Design review of a nanobody against the phosphocarrier protein HPr

The site on HPr from a Clostridia bacterium posed a problem of mixed chemistry. Its strands and adjoining loops placed hydrophobic side chains among acidic and neutral polar ones, so a binder had to cover greasy surface without leaving nearby polar groups stripped of water and unpartnered. A structure prediction model generated all the structures and binding outcomes described here, and none was measured.

Target sequence: MIIRQLKIVNEAGLHARPAAMFVNLASKFKSSILVEKGDDVYNAKSLISILSSKIVKGDIINLIIEGEDEELAEKALTSLIENML

Starting nanobody (VHH): QVQLQESGGGLVQAGGSLRLSCAASRSRSVLLRVNWYRQPPGMQRELVATISLSGRTNYADSVKGRFTISRDRARNTVYLQMNSLKPEDTGVYYCNARIVGFGGQESEDYWGQGTQVTVSS

Computed backbone of the complex, before any changes:
């Protein structure tokens, strides 16, 4: 199990196109992937869930990843958030 | 089903120390926000300390500088280190946490059964 804290620094946050990119990438992994913001969790593999999170620039989130490919998933999602969002 | 388990309570002399632990009973679950509450004899339950998943902490004024809440993410456990204990710290201490299980389950709030802390003068 991996818990990775990230600060959202990109202007768009996880809205529309960035959300779809994030969800599509997360869906390629077998691991369970949750996004925690505040006291709430969201399914990283559900576009509706991620859009409902209203994650914006400046937010602190945690990726909660558990599964056989958890290390690969963490690296891929962290890279996406840091380099494309 | 998930239950919170407190441990580390007991009888201690004033000025002494105790370390309380809070853990989820089920493996493959994550403690998100965790609170420690206490209920002194004959009084209402009061918030003592809070820790977020990110590690942000807050304390009641009555315990600042004496109590420390911390988290061991590897063990999925939250601790309350209680130093310089006073008779006024006597009460039942409760862990309250938001917990998520793996497998796509929603997060829910849970309460522990409580652990007695008695500080004698």
């Amino acid at each position: 199990m991996i818990i990775r804290q990230l600060k959202i620094v990109n202007e768009a946050g996880l809205h529309a196109r960035p959300a779809a990119m994030f969800v599509n990438l997360a869906s390629k992994f077998k691991s369970s992937i949750l996004v925690e913001k505040g006291d709430d969790v969201y399914n990283a593999k559900s576009l509706i869930s991620i859009l409902s999170s209203k994650i914006v620039k400046g937010d602190i989130i945690n990726l909660i990843i558990e599964g056989e490919d958890e290390e690969l998933a963490e690296k891929a999602l962290t890279s996406l958030i840091e380099n494309m969002l | 089903q998930v239950q919170l388990q407190e441990s580390g309570g007991g009888l201690v002399q004033a000025g002494g120390s105790l370390r309380l632990s809070c853990a989820a009973s089920r493996s493959r679950s994550v403690l998100l926000r965790v609170n420690w509450y206490r209920q002194p004899p004959g009084m209402q339950r009061e918030l003592v300390a809070t820790i977020s998943l990110s590690g942000r902490t807050n304390y009641a004024d009555s315990v600042k500088g004496r109590f420390t809440i911390s988290r061991d993410r590897a063990r999925n456990t939250v601790y309350l280190q209680m130093n310089s204990l006073k008779p006024e710290d006597t009460g039942v201490y409760y862990c309250n946490a938001r917990i998520v299980g793996f497998g796509g389950q929603e997060s829910e709030d849970y309460w522990g059964q409580g652990t007695q802390v008695t500080v004698s003068s």

Numbering runs sequentially along each chain and follows no antibody scheme. Every swap was made in the binder, on the best design so far, called the incumbent.

The first variant was p.Leu53Met in CDR2, where the leucine packed against target Glu36, Asn62 and Ile64. The predicted effect on binding was strongly unfavorable. No reliable pose emerged. Methionine is also hydrophobic, so the site may have depended on leucine's compact, branched shape.

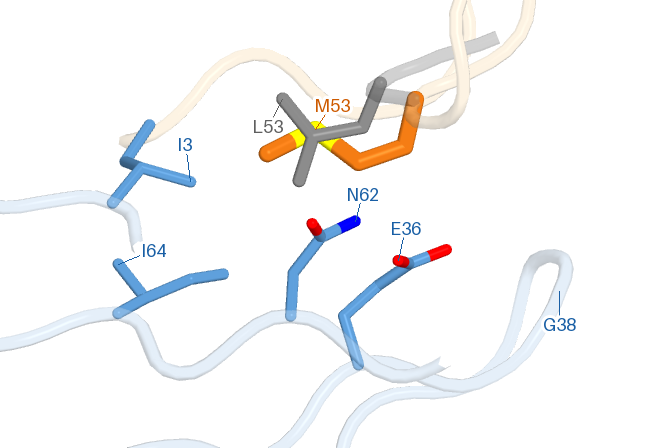
The p.Leu53Met swap, with the old side chain gray, the new one orange, and target Ile3, Glu36, Gly38, Asn62 and Ile64 blue. Each close-up shows one of several predicted models, with close polar atoms joined by dashes; some don't hold up in repeat predictions, and the text doesn't count them.

The next variant combined p.Leu53Tyr at the same position with p.Phe102Trp in CDR3, where phenylalanine lay against target Met1, Ser32, Ile64 and Glu66. It was predicted to bind worse than the incumbent. The complex could not be placed with confidence. Both swaps added bulk and may have crowded the interface, but their effects could not be separated.

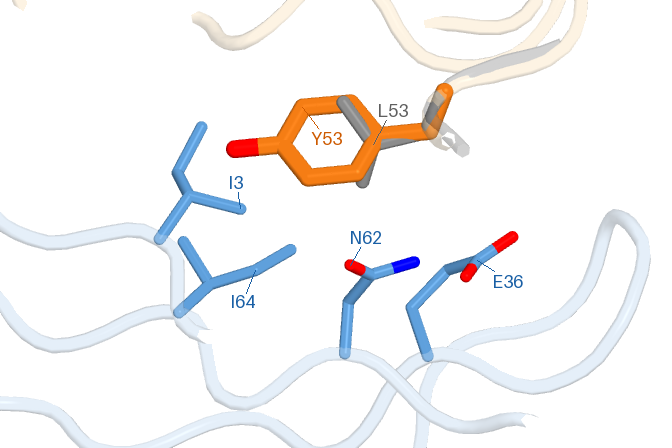
The p.Leu53Tyr swap laid onto the earlier design's pose, with target Ile3, Glu36, Asn62 and Ile64.

Another CDR3 variant paired p.Phe102Leu with p.Ser107Ala, replacing that phenylalanine and a serine that only grazed target Asp39 and Val41. Against the incumbent, its computed binding was judged better, and both swaps were carried forward. Leu102 packed on target Glu66 and made a backbone hydrogen bond to target Ser32, while Ala107 stayed peripheral. A smaller residue at 102 may have let the loop settle, though neither swap was tested alone.

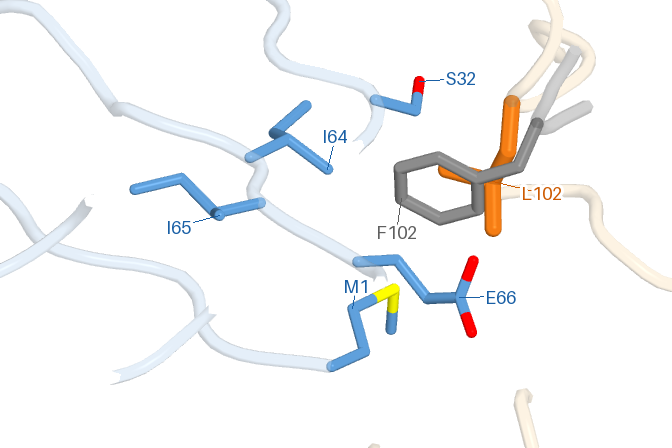
The p.Phe102Leu swap near target Met1, Ser32, Ile64 and Glu66.

The p.Val100Gly swap removed a CDR3 side chain that rested on target Leu34 and Val41. In the modelled complex, this variant bound far less favorably than the incumbent. It had no dependable pose. Glycine probably gave up hydrophobic contact and loosened the loop at once.

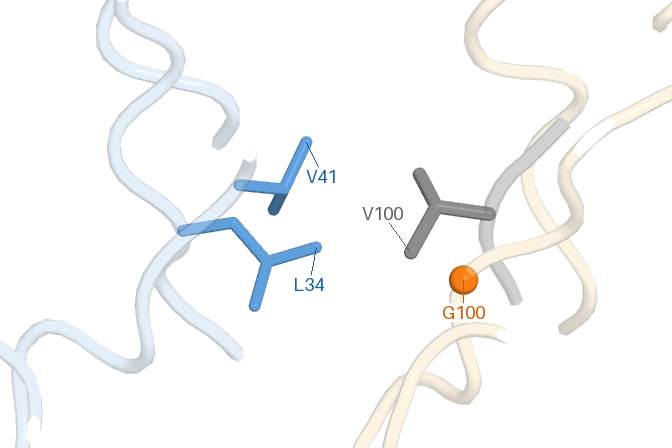
The p.Val100Gly swap beside target Leu34 and Val41.

In CDR1, Arg33 packed on target Asp39 and formed a salt bridge with it. The p.Arg33Leu swap was tried with p.Leu102Phe, which reversed the earlier change beside target Ser32 and Glu66. The predicted verdict was strongly destabilizing for binding. The model found no convincing pose. Leucine cannot pair with a carboxylate, a plausible cause, but the restored phenylalanine may also have contributed.

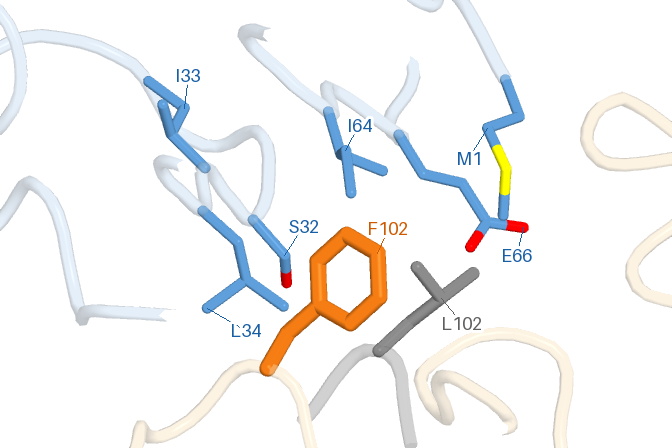
The p.Leu102Phe swap near target Met1, Ser32, Leu34, Ile64 and Glu66.

The p.Gly101Ser swap altered a CDR3 glycine that just brushed target Leu34. Its predicted effect was favorable, and the variant became the incumbent. Ser101 made no lasting contact with the target, so contacts did not explain the gain. Serine allows fewer backbone conformations than glycine and may have steadied the loop.

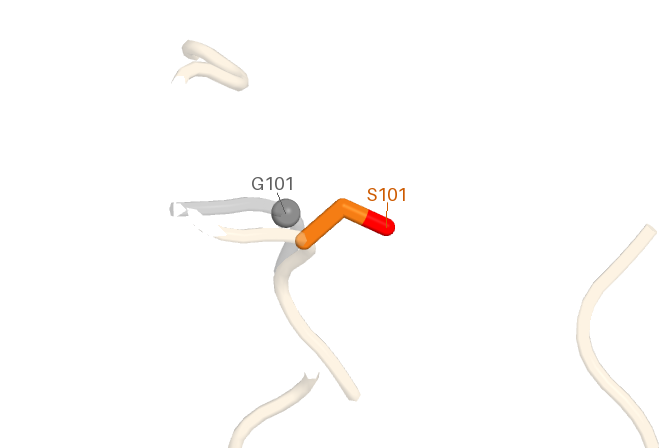
The p.Gly101Ser swap, with no target residue close enough to draw.

Further along CDR3, p.Gly104Ser replaced another glycine with only a glancing contact to target Leu34. This variant was predicted to bind better, and the swap was kept. Ser104 had no persistent target contact, but binder Gln105 took over from Val100 in packing on target Leu34. The benefit may therefore have come from a rearranged loop.

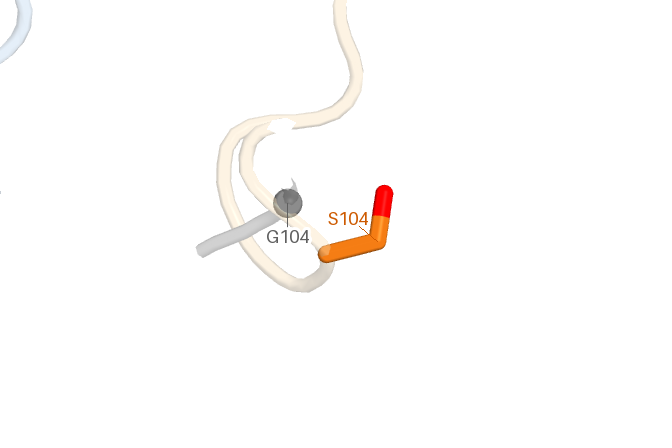
The p.Gly104Ser swap, with no target residue within drawing range.

In CDR2, p.Ser54Leu replaced a serine that hydrogen-bonded to target Gln5 and Asn62. Compared with the incumbent, its modelled binding was judged far worse. Leu54 packed on target Ile3, Gln5 and Asn62, while binder Val100 regained target Leu34 and binder Gln105 hydrogen-bonded to target Asn43. These additions apparently could not repay the cost of covering the target's amides with a side chain unable to hydrogen-bond to them.

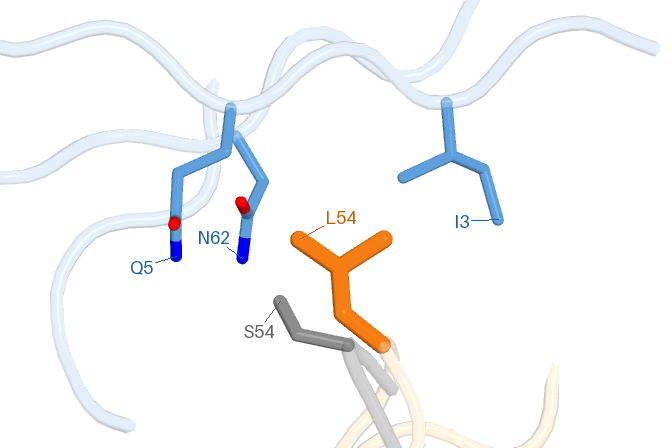
The p.Ser54Leu swap near target Ile3, Gln5 and Asn62, with the old binder laid onto the new pose.

The p.Arg33His variant changed the arginine that formed the salt bridge with target Asp39. In the predicted complex, it bound less favorably than the incumbent. His33 still packed on that aspartate and hydrogen-bonded to it, but the salt bridge was gone. Shorter and mostly uncharged at neutral pH, histidine seemed only a partial substitute.

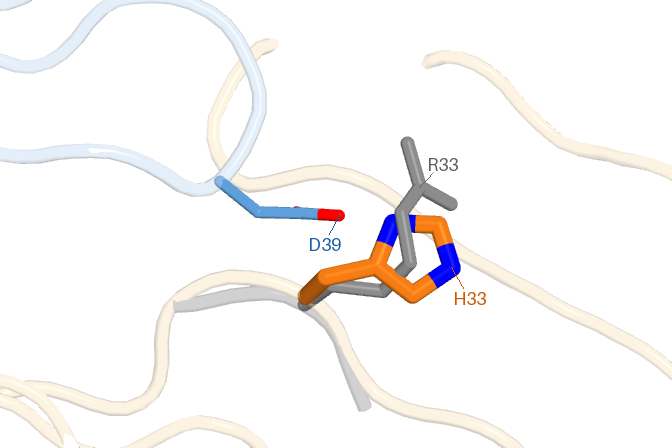
The p.Arg33His swap beside target Asp39.

The p.Arg98Tyr swap replaced a CDR3 arginine that packed on target Asp39, hydrogen-bonded to its backbone and formed a salt bridge with target Asp40. The computed verdict was destabilizing for binding. Tyr98 kept only the packing. Binder Val30 reached target Ile3, and framework Arg73 hydrogen-bonded to target Gln5 and Asn62, but these gains apparently did not offset losing the polar contacts at the acidic loop.

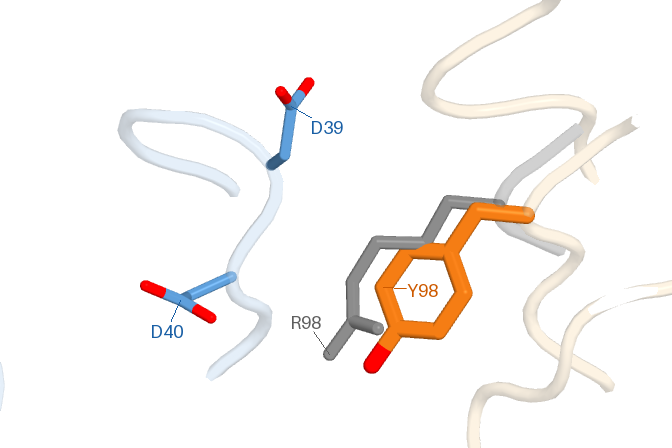
The p.Arg98Tyr swap beside target Asp39 and Asp40.

In CDR1, p.Leu32Glu replaced a leucine in light contact with target Glu36, Asp39, Val41 and Ile64. The predicted effect was strongly unfavorable. Glu32 packed on target Val41, and the pose shifted. Binder Arg33 lost target Asp39, which hydrogen-bonded to binder Ser52 and the Leu53 backbone instead. Repulsion between the new carboxylate and the target's acids was a likely cause.

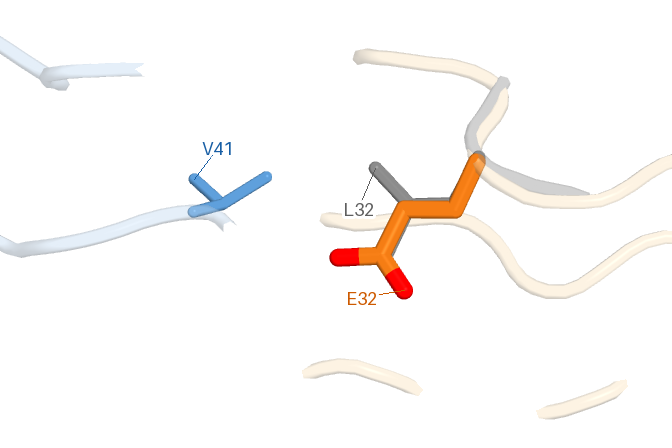
The p.Leu32Glu swap near target Val41, with the old binder laid onto the new pose.

The next variant joined p.Ser54Leu, at the serine bonded to target Gln5 and Asn62, with p.Gln105His, at the glutamine lying on target Leu34. It was predicted to bind far worse. Leu54 again offered packing in place of hydrogen bonds, His105 packed on target Asn43, and binder Val100 returned to target Leu34. Since p.Ser54Leu had caused a large loss alone, histidine's own effect remained unclear.

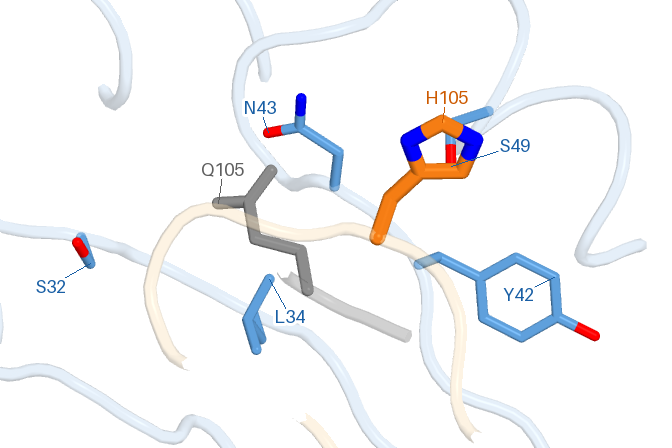
The p.Gln105His swap near target Ser32, Leu34, Tyr42, Asn43 and Ser49.

The p.Arg33Gly swap removed the side chain paired with target Asp39 altogether. Set against the incumbent, its computed binding was judged far worse. Gly33 made no steady contact, and the binder moved. Its Ser52 and Leu53 met target Asp39, while its contacts from Val30 to target Met1, Leu53 to target Asn62 and Ser54 to target Gln5 were lost. The arginine thus seemed to help orient the whole interface.

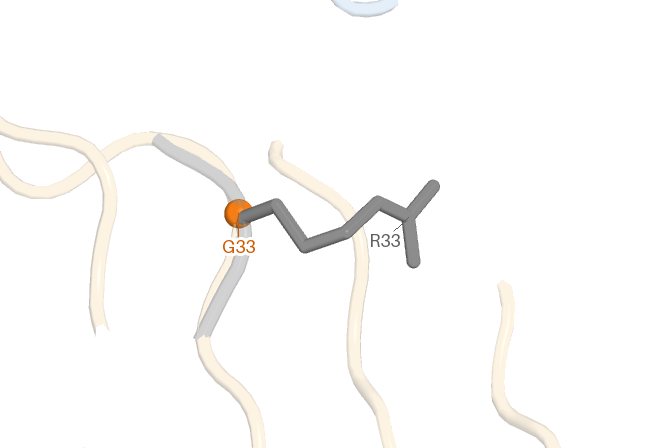
The p.Arg33Gly swap, with the old binder laid onto the new pose and no target residue near enough to draw.

The p.Leu53Ser swap shortened a leucine that by now packed on target Ile3 as well as Glu36, Asn62 and Ile64. In the model, the variant bound far less favorably than the incumbent. Ser53 hydrogen-bonded to target Glu36 and, through its backbone, to target Asn62, but neighboring binder Ser54 lost its hydrogen bonds. Leucine probably both covered the hydrophobic patch and positioned that neighbor.

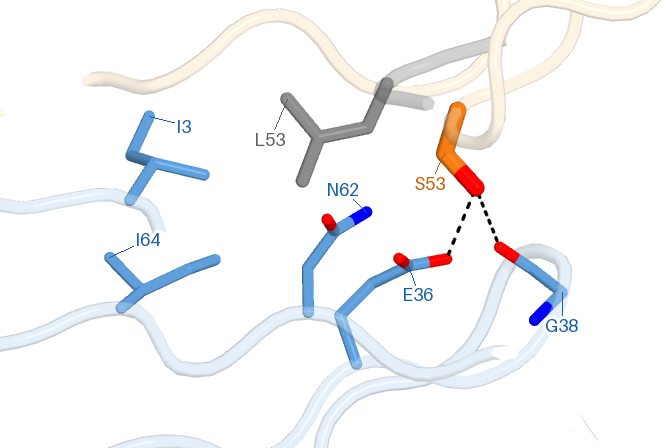
The p.Leu53Ser swap among target Ile3, Glu36, Asn62 and Ile64.

The p.Arg33Val swap put a short, branched side chain in place of the arginine bridging to target Asp39. The predicted verdict was strongly destabilizing. Val33 held no stable contact, and the pose shifted much as it had with glycine, with binder residues 52 to 54 hydrogen-bonding to target Asp39. Hydrophobic bulk apparently could not replace reach and charge.

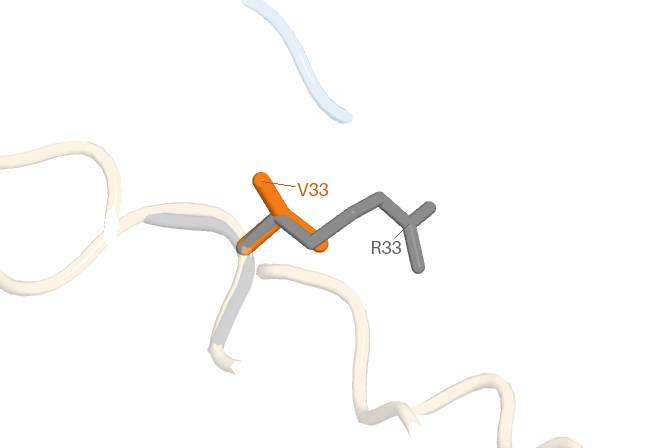
The p.Arg33Val swap, with the old binder laid onto the new pose and no target residue in drawing range.

The p.Leu53Pro swap again replaced the leucine on target Ile3, Glu36, Asn62 and Ile64. Its modelled effect was strongly unfavorable. No trustworthy pose was obtained. Proline has less reach and constrains the backbone, so it may have both uncovered the patch and distorted CDR2.

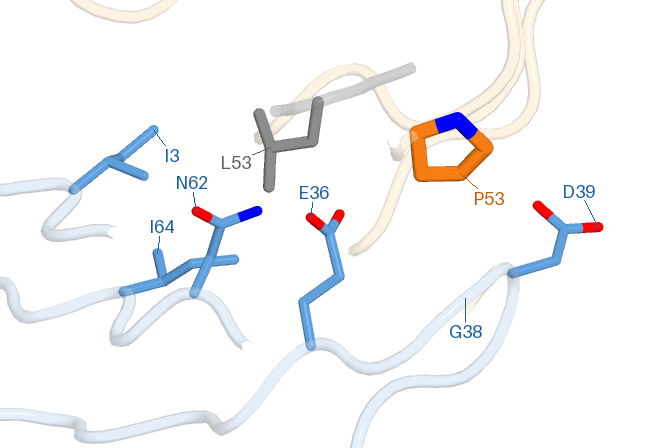
The p.Leu53Pro swap near target Ile3, Glu36, Asp39, Asn62 and Ile64.

Another variant combined p.Arg33Gly, at the partner of target Asp39, with p.Leu102Arg, at the leucine packed on target Glu66. It was expected to bind far worse than the incumbent. Arg102 kept that packing and added a salt bridge to target Glu66, while Gly33 made a backbone hydrogen bond to target Asp39. The new ion pair did not rescue the glycine swap, and its value alone was untested.

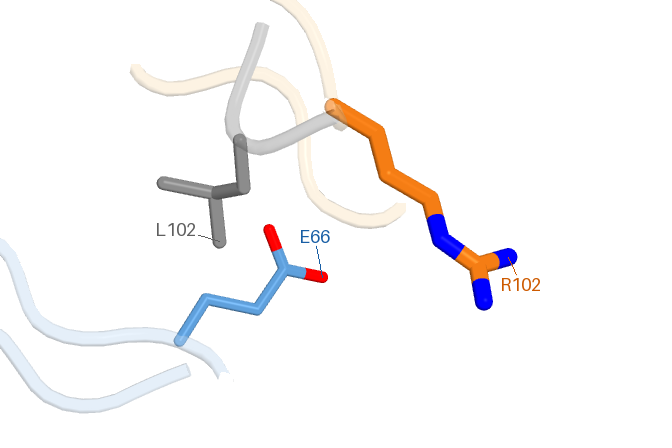
The p.Leu102Arg swap beside target Glu66, with the old binder laid onto the new pose.

The p.Leu53Ser swap, at the leucine covering target Ile3 and Ile64, was also paired with p.Gln105Leu, at the glutamine on target Leu34. Relative to the incumbent, predicted binding was judged far worse. Ser53 hydrogen-bonded to target Glu36 and Leu105 packed on target Leu34 and Asn43, but binder Ser54 again lost its hydrogen bonds. The serine swap alone had behaved similarly and could account for the result.

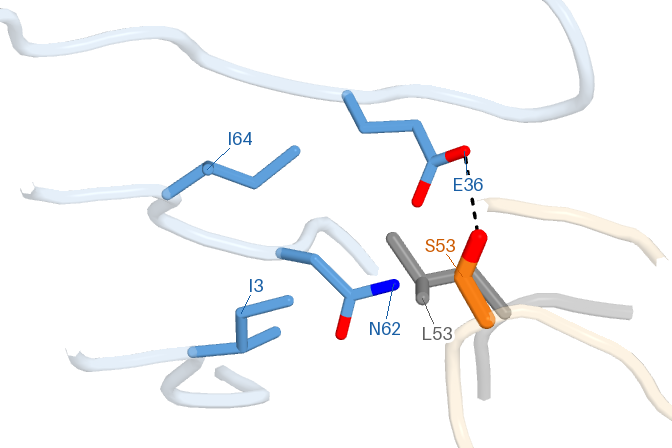
The p.Leu53Ser swap of this paired variant, with target Ile3, Glu36, Asn62 and Ile64.

The p.Val100Thr swap exchanged a methyl group for a hydroxyl on the CDR3 residue resting on target Val41. In the computed complex, the variant bound less favorably than the incumbent. Thr100 still packed there, but binder Gln105 lost target Leu34. With the shape nearly unchanged, polarity beside hydrophobic target residues was the likely cost.

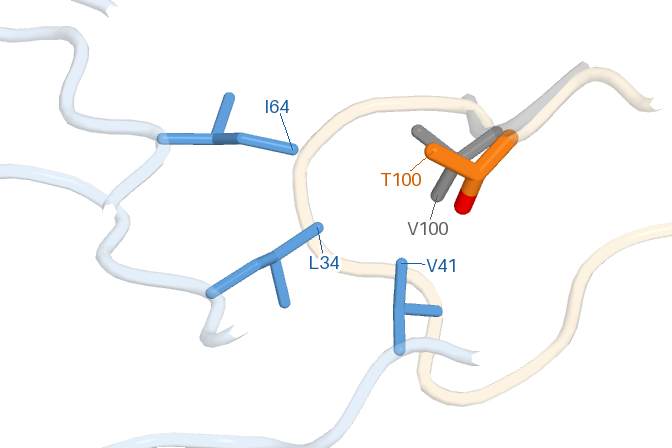
The p.Val100Thr swap near target Leu34, Val41 and Ile64.

The best design overall carried p.Gly101Ser, p.Phe102Leu, p.Gly104Ser and p.Ser107Ala, all in CDR3. It was predicted to bind far better than the starting nanobody, with a confidently modelled interface.

Final sequence: QVQLQESGGGLVQAGGSLRLSCAASRSRSVLLRVNWYRQPPGMQRELVATISLSGRTNYADSVKGRFTISRDRARNTVYLQMNSLKPEDTGVYYCNARIVSLGSQEAEDYWGQGTQVTVSS

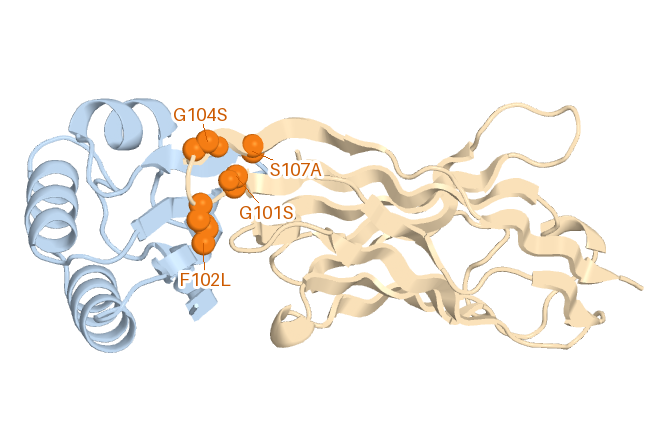
The whole final complex, with the target pale blue, the binder pale orange and the side chains that differ from the start as orange spheres.

For this target, the predictions favored arginine at binder positions 33 and 98, facing target Asp39 and Asp40. They favored leucine at 53 over target Ile3, Glu36, Asn62 and Ile64, a small hydrogen-bonding serine at 54 for target Gln5 and Asn62, and nonpolar valine at 100 on target Val41. Around this core, binder Arg28 and Leu102 met target Glu66, Val30 lay on target Met1 and Ile64, Arg73 on target Ile3, and Gln105 on target Leu34, though none of these was varied alone. The room for improvement lay in CDR3, where serine was preferred to glycine at 101 and 104 despite making no steady contact.

The predictions argued against removing the charge at binder position 33 or 98, placing an acid at 32, reshaping the leucine at 53, putting a hydrophobic side chain at 54, and stripping or polarizing the valine at 100. New contacts elsewhere never made up for those changes.